A phenylalanine on a helix marks this site on an archaeal citrate lyase acyl carrier protein. It belongs to a hydrophobic patch bordered by lysines and arginines.

Target sequence: MPDEKLVKEGVAGTDKKMDLIVTIFPGKGGIEVEVEGKDVEFFGEDIKRVTAETLKEMGIENAKVKIVERSPLDFTIRARVRAAALRAMGVEE

Starting minibinder, 73 residues: QKRRRSYAAEVIEFLNEAADEAKEEGGGPDFFTPAEVDSIDTSKFSEKDLKLFKKAKKKYTKAYKKAMKKLKQ

Predicted complex (target, then binder):
Amino acid sequence: MPDEKLVKEGVAGTDKKMDLIVTIFPGKGGIEVEVEGKDVEFFGEDIKRVTAETLKEMGIENAKVKIVERSPLDFTIRARVRAAALRAMGVEE
Amino acid sequence: QKRRRSYAAEVIEFLNEAADEAKEEGGGPDFFTPAEVDSIDTSKFSEKDLKLFKKAKKKYTKAYKKAMKKLKQ
């Protein structure tokens, strides 16, 4: 698995307003993002786009991502996805 | 529409509330780092909102550092 970066489940974030909980697992066949939350009809596509962009910038090509959103700001999406990914890579606790 | 307020106003509110939470809860892995806050794009903020943002950022950074010092104890 020379190109697999994710080695475990990584979790970051909170359920507070303007935030999100991000859980990242090793995946296959690309980046799959599932988003839930009461405001998903308004924020879901932006969350999916920013999540995929952030993972791609980190060199992660395959991941399964589950997100519980509470109307997150764009910078919070990027920060939580990055933190969860680093934890999934085994680099941070 | 769900986001009736400007992005700047929401960011400023978020930082002020996050600072209060850091003071109350102490440190933890779920607080945004000063580097993450510094990465916020403020290029479209008005002069008024930029002043408020800088104040909120300073308040948060102080609270974050104090909370993380307490966590390490």
């Amino acid at each position: 698995m020379p190109d697999e970066k994710l080695v475990k489940e990584g979790v970051a974030g909170t359920d507070k307003k303007m935030d999100l909980i991000v859980t990242i697992f090793p995946g296959k066949g690309g980046i799959e993002v599932e988003v839930e939350g009461k405001d998903v009809e308004f924020f879901g596509e932006d969350i999916k786009r920013v999540t995929a962009e952030t993972l791609k910038e980190m060199g992660i090509e395959n991941a399964k991502v589950k997100i519980v959103e509470r109307s997150p700001l764009d910078f919070t999406i990027r920060a939580r996805v990055r933190a969860a990914a680093l934890r999934a890579m085994g680099v941070e606790e | 529409q769900k986001r009736r307020r400007s992005y700047a106003a929401e960011v400023i509110e978020f930082l002020n509330e996050a600072a209060d939470e850091a003071k109350e809860e102490g440190g933890g892995p779920d607080f945004f780092t000063p580097a993450e806050v510094d990465s916020i794009d403020t290029s479209k903020f008005s002069e008024k909102d930029l002043k408020l943002f800088k104040k909120a950022k300073k308040k948060y950074t102080k609270a974050y550092k104090k909370a993380m010092k307490k966590l390490k104890q």

All structures and binding changes described here were predicted by computation, not observed in experiments.

At the start, binder Phe14 in helix 1 and the loop residues Phe32 and Ile40 gathered around that phenylalanine, target Phe75. Binder glutamates paired with target Lys16 and Lys17. Each variant was made by editing the current lead, the best binder up to that point.

The first variant combined E13D, E17D and E25D and, judged against the starting design, was predicted to bind less well. Binder positions 13 and 25 lost their salt bridges, position 17 switched from target Lys17 to Lys16, and the binder shifted. Aspartate keeps glutamate's charge but is one carbon shorter, so reach probably mattered.

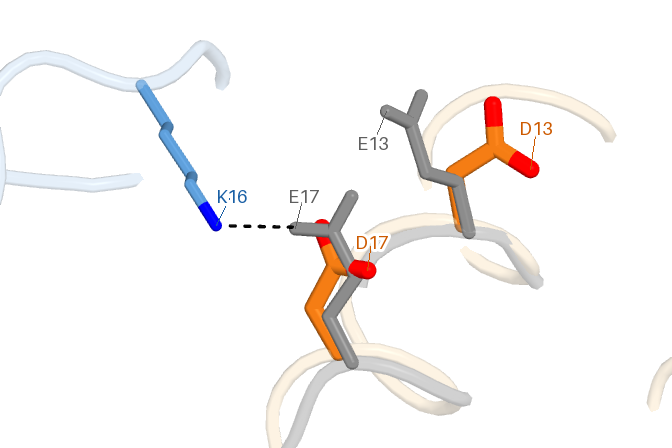
E17D and E13D near target Lys16, with old side chains gray, new ones orange and target residues blue. The close-ups each come from a single predicted structure, whose polar contacts are dashed; the discussion ignores those that don't recur across predictions.

Taken together, R3H, Y7N and F32W appeared to disfavor modelled binding strongly. Binder Arg3 had rested on target Phe43, Tyr7 on target Leu73, and Phe32 on the target helix bearing Phe75 and Arg80. The variant could not be placed reliably, and no single edit could be blamed.

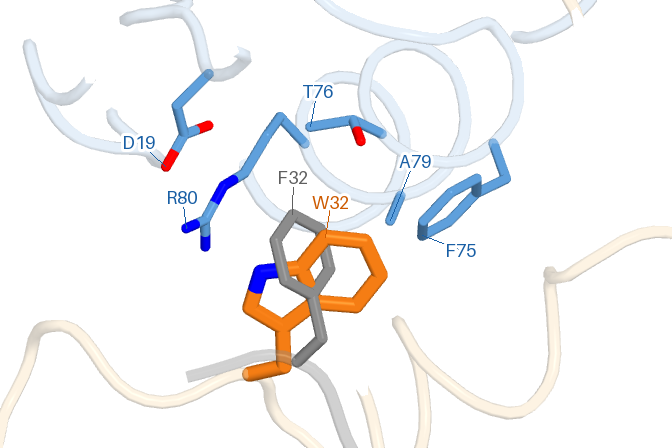
F32W with target Asp19, Phe75, Thr76, Ala79 and Arg80.

E17L with P29R was expected to raise affinity. In helix 1, Leu17 traded a salt bridge for light contact with target Lys17 and Met18. In the loop, Arg29 lost a backbone hydrogen bond to target Arg87 and lay near the like-charged target Lys16. The benefit may have been indirect, since binder Asp30 gained a salt bridge to target Arg87 and a hydrogen bond to target Gly13. Both edits were kept.

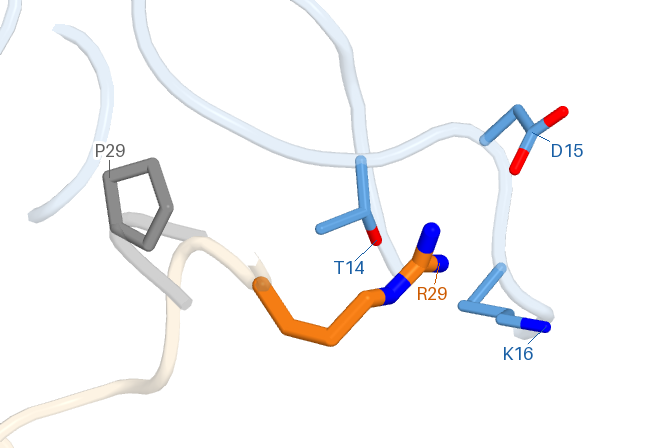
P29R with target Thr14, Asp15 and Lys16.

Against the current lead, R29P with F32P conferred greatly diminished predicted binding. These loop edits restored Pro29 and removed the ring that lay against target Asp19, Thr76, Ala79 and Arg80. No dependable binding orientation emerged, plausibly because an anchor had gone.

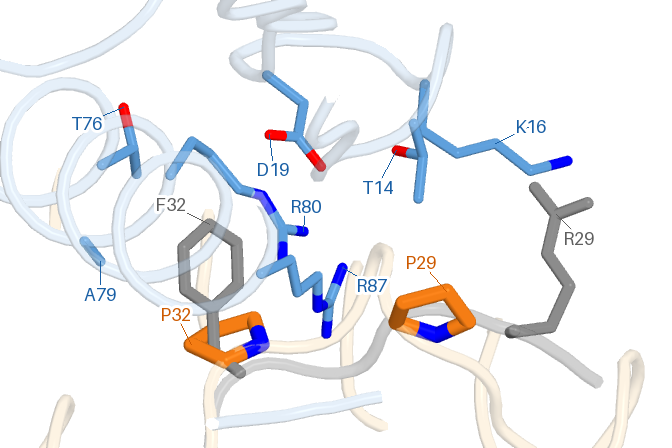
F32P and R29P with target residues including Lys16, Thr76, Arg80 and Arg87.

On its own, the loop edit F31N appeared to disfavor computed binding. Phe31 had only grazed target Arg80, and the asparagine grazed both it and Ala79. The cost may have arisen elsewhere, as binder Glu13 lost its salt bridge to target Lys17 and binder Phe32 left target Asp19.

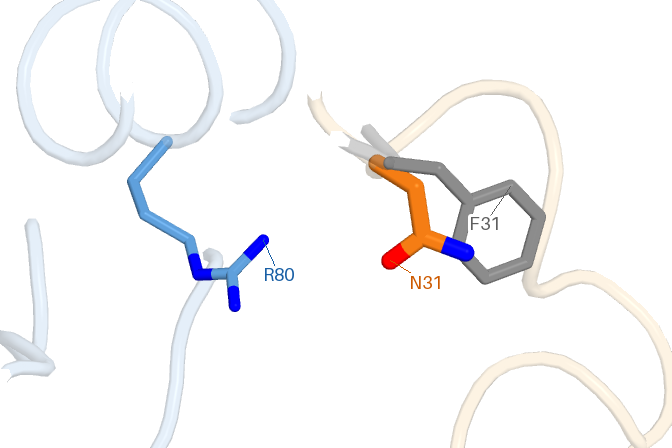
F31N beside target Arg80.

In silico, E13Y, E21Y and F32A were expected to lower affinity sharply. In helix 1, Glu13 had paired with target Lys17 and Glu21 had leaned on target Lys16. The tyrosines removed complementary charges, while alanine stripped the loop of the Phe32 ring. The resulting complex was too uncertain to interpret.

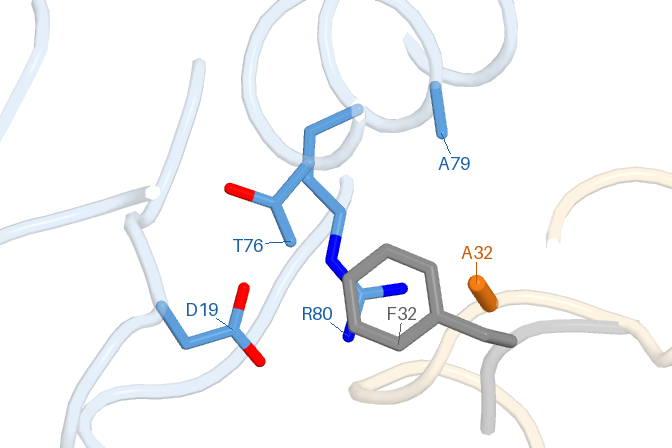
F32A with target Asp19, Thr76, Ala79 and Arg80.

Compared with the current lead, I40F diminished predicted binding. Either side chain at this loop position contacted target Phe75, but the ring added no partner, and binder Lys2, Asp30 and Phe32 each lost a contact. The extra bulk may have disturbed the wider fit.

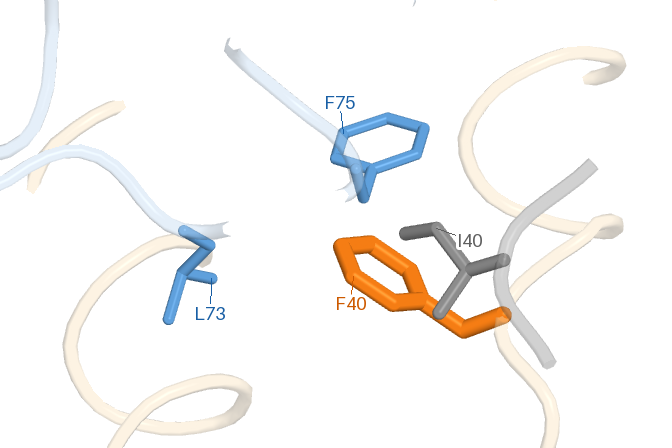
I40F with target Leu73 and Phe75.

Taken alone, V37I appeared to favor modelled binding. Val37, in helix 2, had made no lasting contact, whereas the slightly longer isoleucine just reached target Phe75. That hydrophobic touch may have outweighed binder Phe14 parting from target Leu73. The edit joined the current lead.

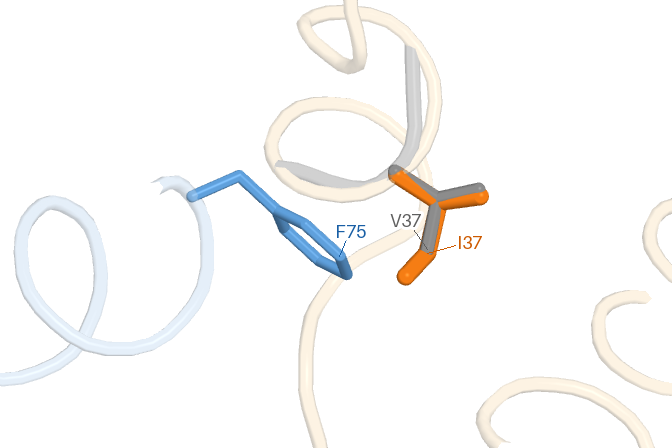
V37I beside target Phe75.

F14Q was expected to lower affinity. In helix 1, glutamine preserved the packing against target Met18, Phe75 and Thr76 and added hydrogen bonds to Thr76 and the Met18 backbone. However, binder Asp30 lost a salt bridge to target Arg80. Burying an amide means stripping away its water, and the new bonds perhaps did not repay these costs in this setting.

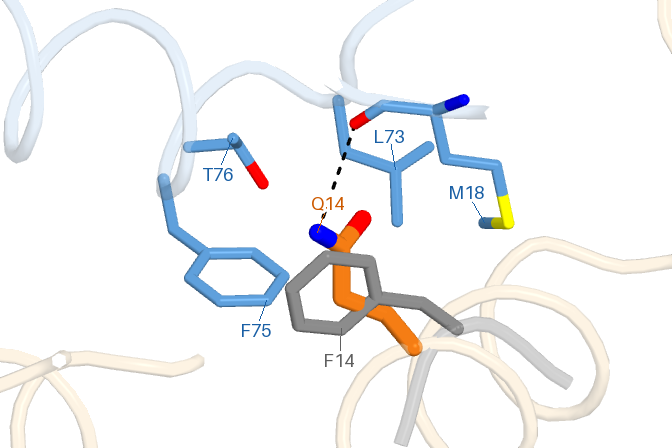
F14Q with target Met18, Leu73, Phe75 and Thr76.

Judged against the current lead, E10R with F32P gave much weaker predicted binding. Arg10, in helix 1, stayed on target Leu73 and added a hydrogen bond to the backbone of target Ser71. Pro32 covered only target Phe75 and Ala79, a smaller footprint than the ring's. The binder shifted, separating its Phe14 from target Met18 and its Asp30 from target Gly13.

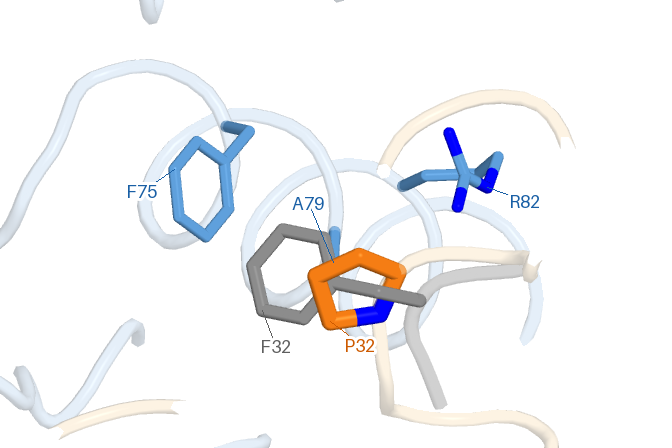
F32P with target Phe75, Ala79 and Arg82.

As a group, E10N, E13Q and D30Y appeared to disfavor computed binding heavily. Binder Glu10 had touched target Leu73, Glu13 had paired with target Lys17, and Asp30 had bridged target Arg80 and Arg87. No trustworthy placement was found. Removing three acids probably suited this positively charged site poorly.

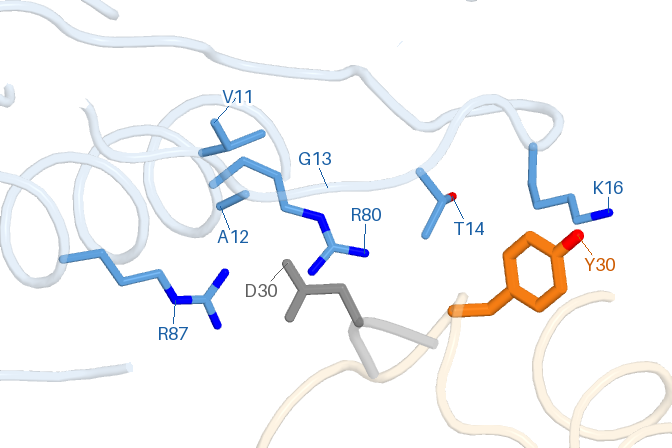
D30Y with target residues including Gly13, Arg80 and Arg87.

In silico, the helix 1 edits F14Q, A18L and E21G were expected to lower affinity greatly. Gln14 again formed its hydrogen bonds, and Leu18 brushed target Arg80 where alanine had made no stable contact. Gly21 gave up a salt bridge to target Lys16, and binder Asp30 lost its bridge to target Arg80. Glycine may also have loosened the helix.

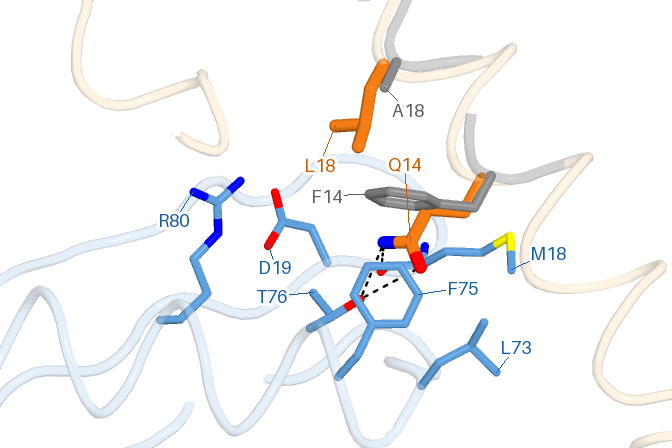
F14Q and A18L with target residues including Met18, Phe75, Thr76 and Arg80.

Set against the current lead, E10F, I37F and I40W conferred far poorer predicted binding. Binder Glu10 had lain on target Leu73, while Ile37 skimmed target Phe75 and Ile40 pressed against it. With aromatic rings at all three positions, no credible complex emerged, perhaps because they crowded the patch.

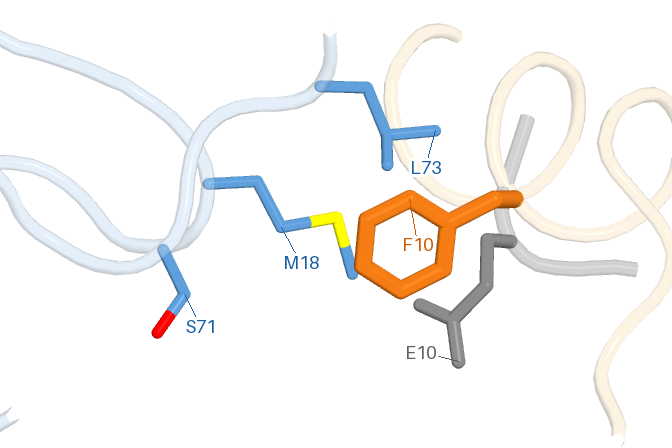
E10F with target Met18, Ser71 and Leu73.

In combination, L17E, R29P and A35K appeared to disfavor modelled binding. The restored Glu17 lost leucine's packing on target Lys17 without recovering its original salt bridge, and Pro29 only skimmed target Arg87. Position 35, in helix 2, stayed clear of the target. The result was consistent with the earlier gain from E17L and P29R.

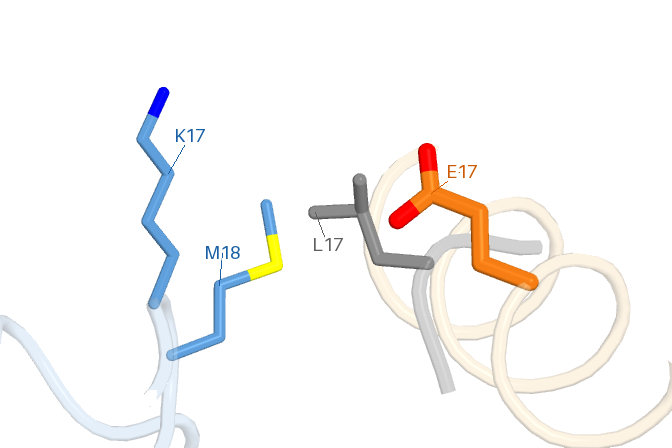
L17E with target Lys17 and Met18.

By itself, F32P was expected to lower affinity steeply. Proline again sat on target Phe75 and Ala79, giving up target Asp19, Thr76 and Arg80. The binder moved, and its Asp30 lost the hydrogen bond to target Gly13 and the salt bridge to target Arg80. In this lead, the ring seemed to hold the loop in place.

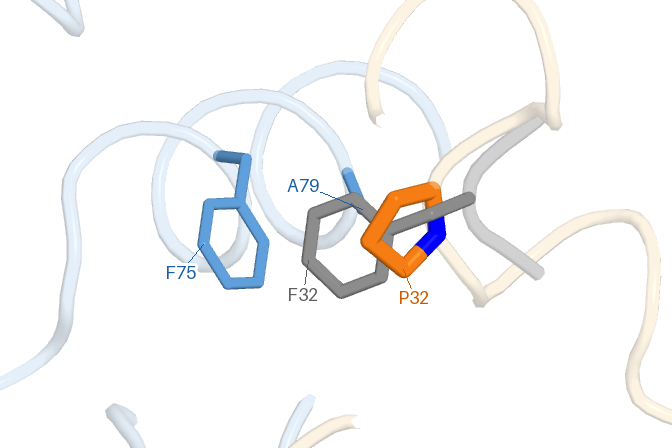
F32P with target Phe75 and Ala79.

Judged against the current lead, F14Q, A18L and F32P conferred improved predicted binding. The binder shifted so that Gln14, Leu18 and Pro32 all lay against target Phe75, with Gln14 also hydrogen-bonded to target Thr76. Binder Val11 reached target Leu73, and binder Glu21 left target Lys16 to pair with Arg80. F14Q and F32P had each been unfavorable alone, so leucine may have filled space vacated by the two rings, which alanine was too small to do. All three edits were carried forward.

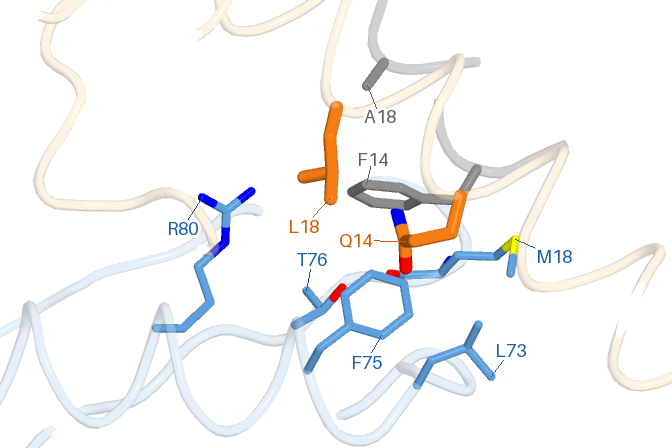
F14Q and A18L with target Met18, Leu73, Phe75, Thr76 and Arg80.

Taken together, F31N, L71A and K72S appeared to favor computed binding. Position 31 exchanged a backbone hydrogen bond to target Arg82 for a hydrogen bond to Arg80, while the helix 3 positions 71 and 72 made no lasting contact before or after. Binder Glu24 paired with target Lys16, although Leu18 parted from target Phe75 and Glu21 from target Arg80. The shifted loop may have suited asparagine better than the earlier one had, but the helix 3 edits could also have contributed. All three were kept.

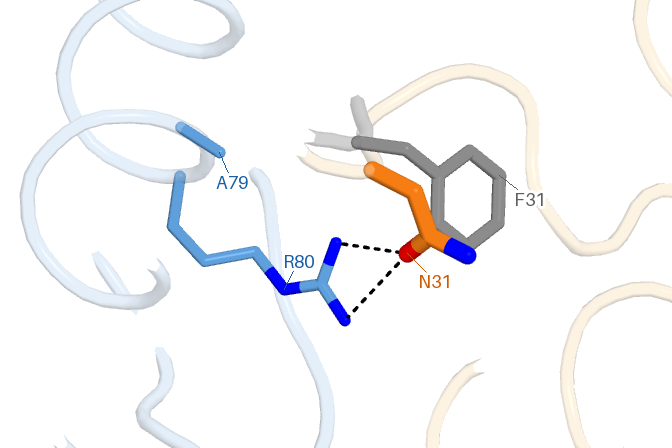
F31N with target Ala79 and Arg80.

In silico, E10R, E25H and K66A were expected to lower affinity. Arg10 added target Phe43 to its contact with Leu73, His25 in the loop newly grazed target Lys16, and position 66 in helix 3 stayed out of the interface. Binder Glu24 lost its salt bridge to target Lys16. Removing two acids may have weakened the attraction to the target's lysines.

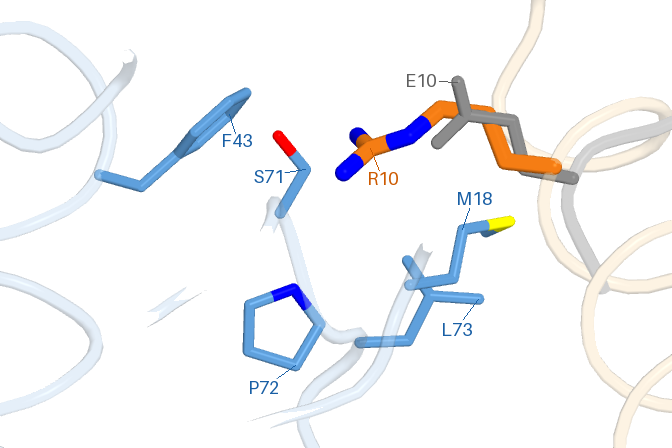
E10R with target Met18, Phe43, Ser71, Pro72 and Leu73.

The best design overall carried F14Q, E17L, A18L, P29R, F31N, F32P, V37I, L71A and K72S. It was predicted to bind far better than the starting design, with a confidently modelled interface.

Final sequence: QKRRRSYAAEVIEQLNLLADEAKEEGGGRDNPTPAEIDSIDTSKFSEKDLKLFKKAKKKYTKAYKKAMKKASQ

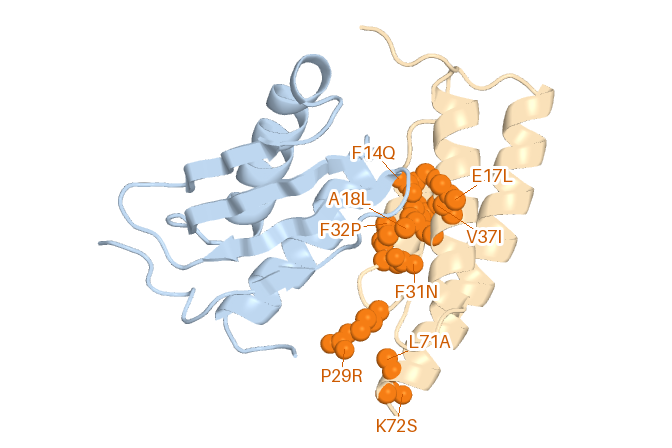
The final complex, with the target pale blue, the binder pale orange and the side chains that differ from the start as orange spheres.

The predictions favored compact hydrophobic side chains around target Phe75, supplied by binder Val11, Pro32, Ile37 and Ile40, with binder Leu17 covering target Lys17 and Met18. Binder positions 14, 18 and 32 behaved as a set: the two phenylalanines were best left in place unless Gln14, Leu18 and Pro32 arrived together. In that arrangement, amides at binder positions 14 and 31 hydrogen-bonded to target Thr76 and Arg80, respectively.

At the rim, the predictions favored acids that could reach the target's positive charges: binder Glu13 for target Lys17, Glu24 for Lys16, Asp30 for Arg87 and Glu36 for Arg82. They disfavored a bulky aromatic at binder position 40, the uncompensated loss of Phe14 or Phe32, and most variants that shortened or removed the binder's acids, the exception being the one that brought in Leu17.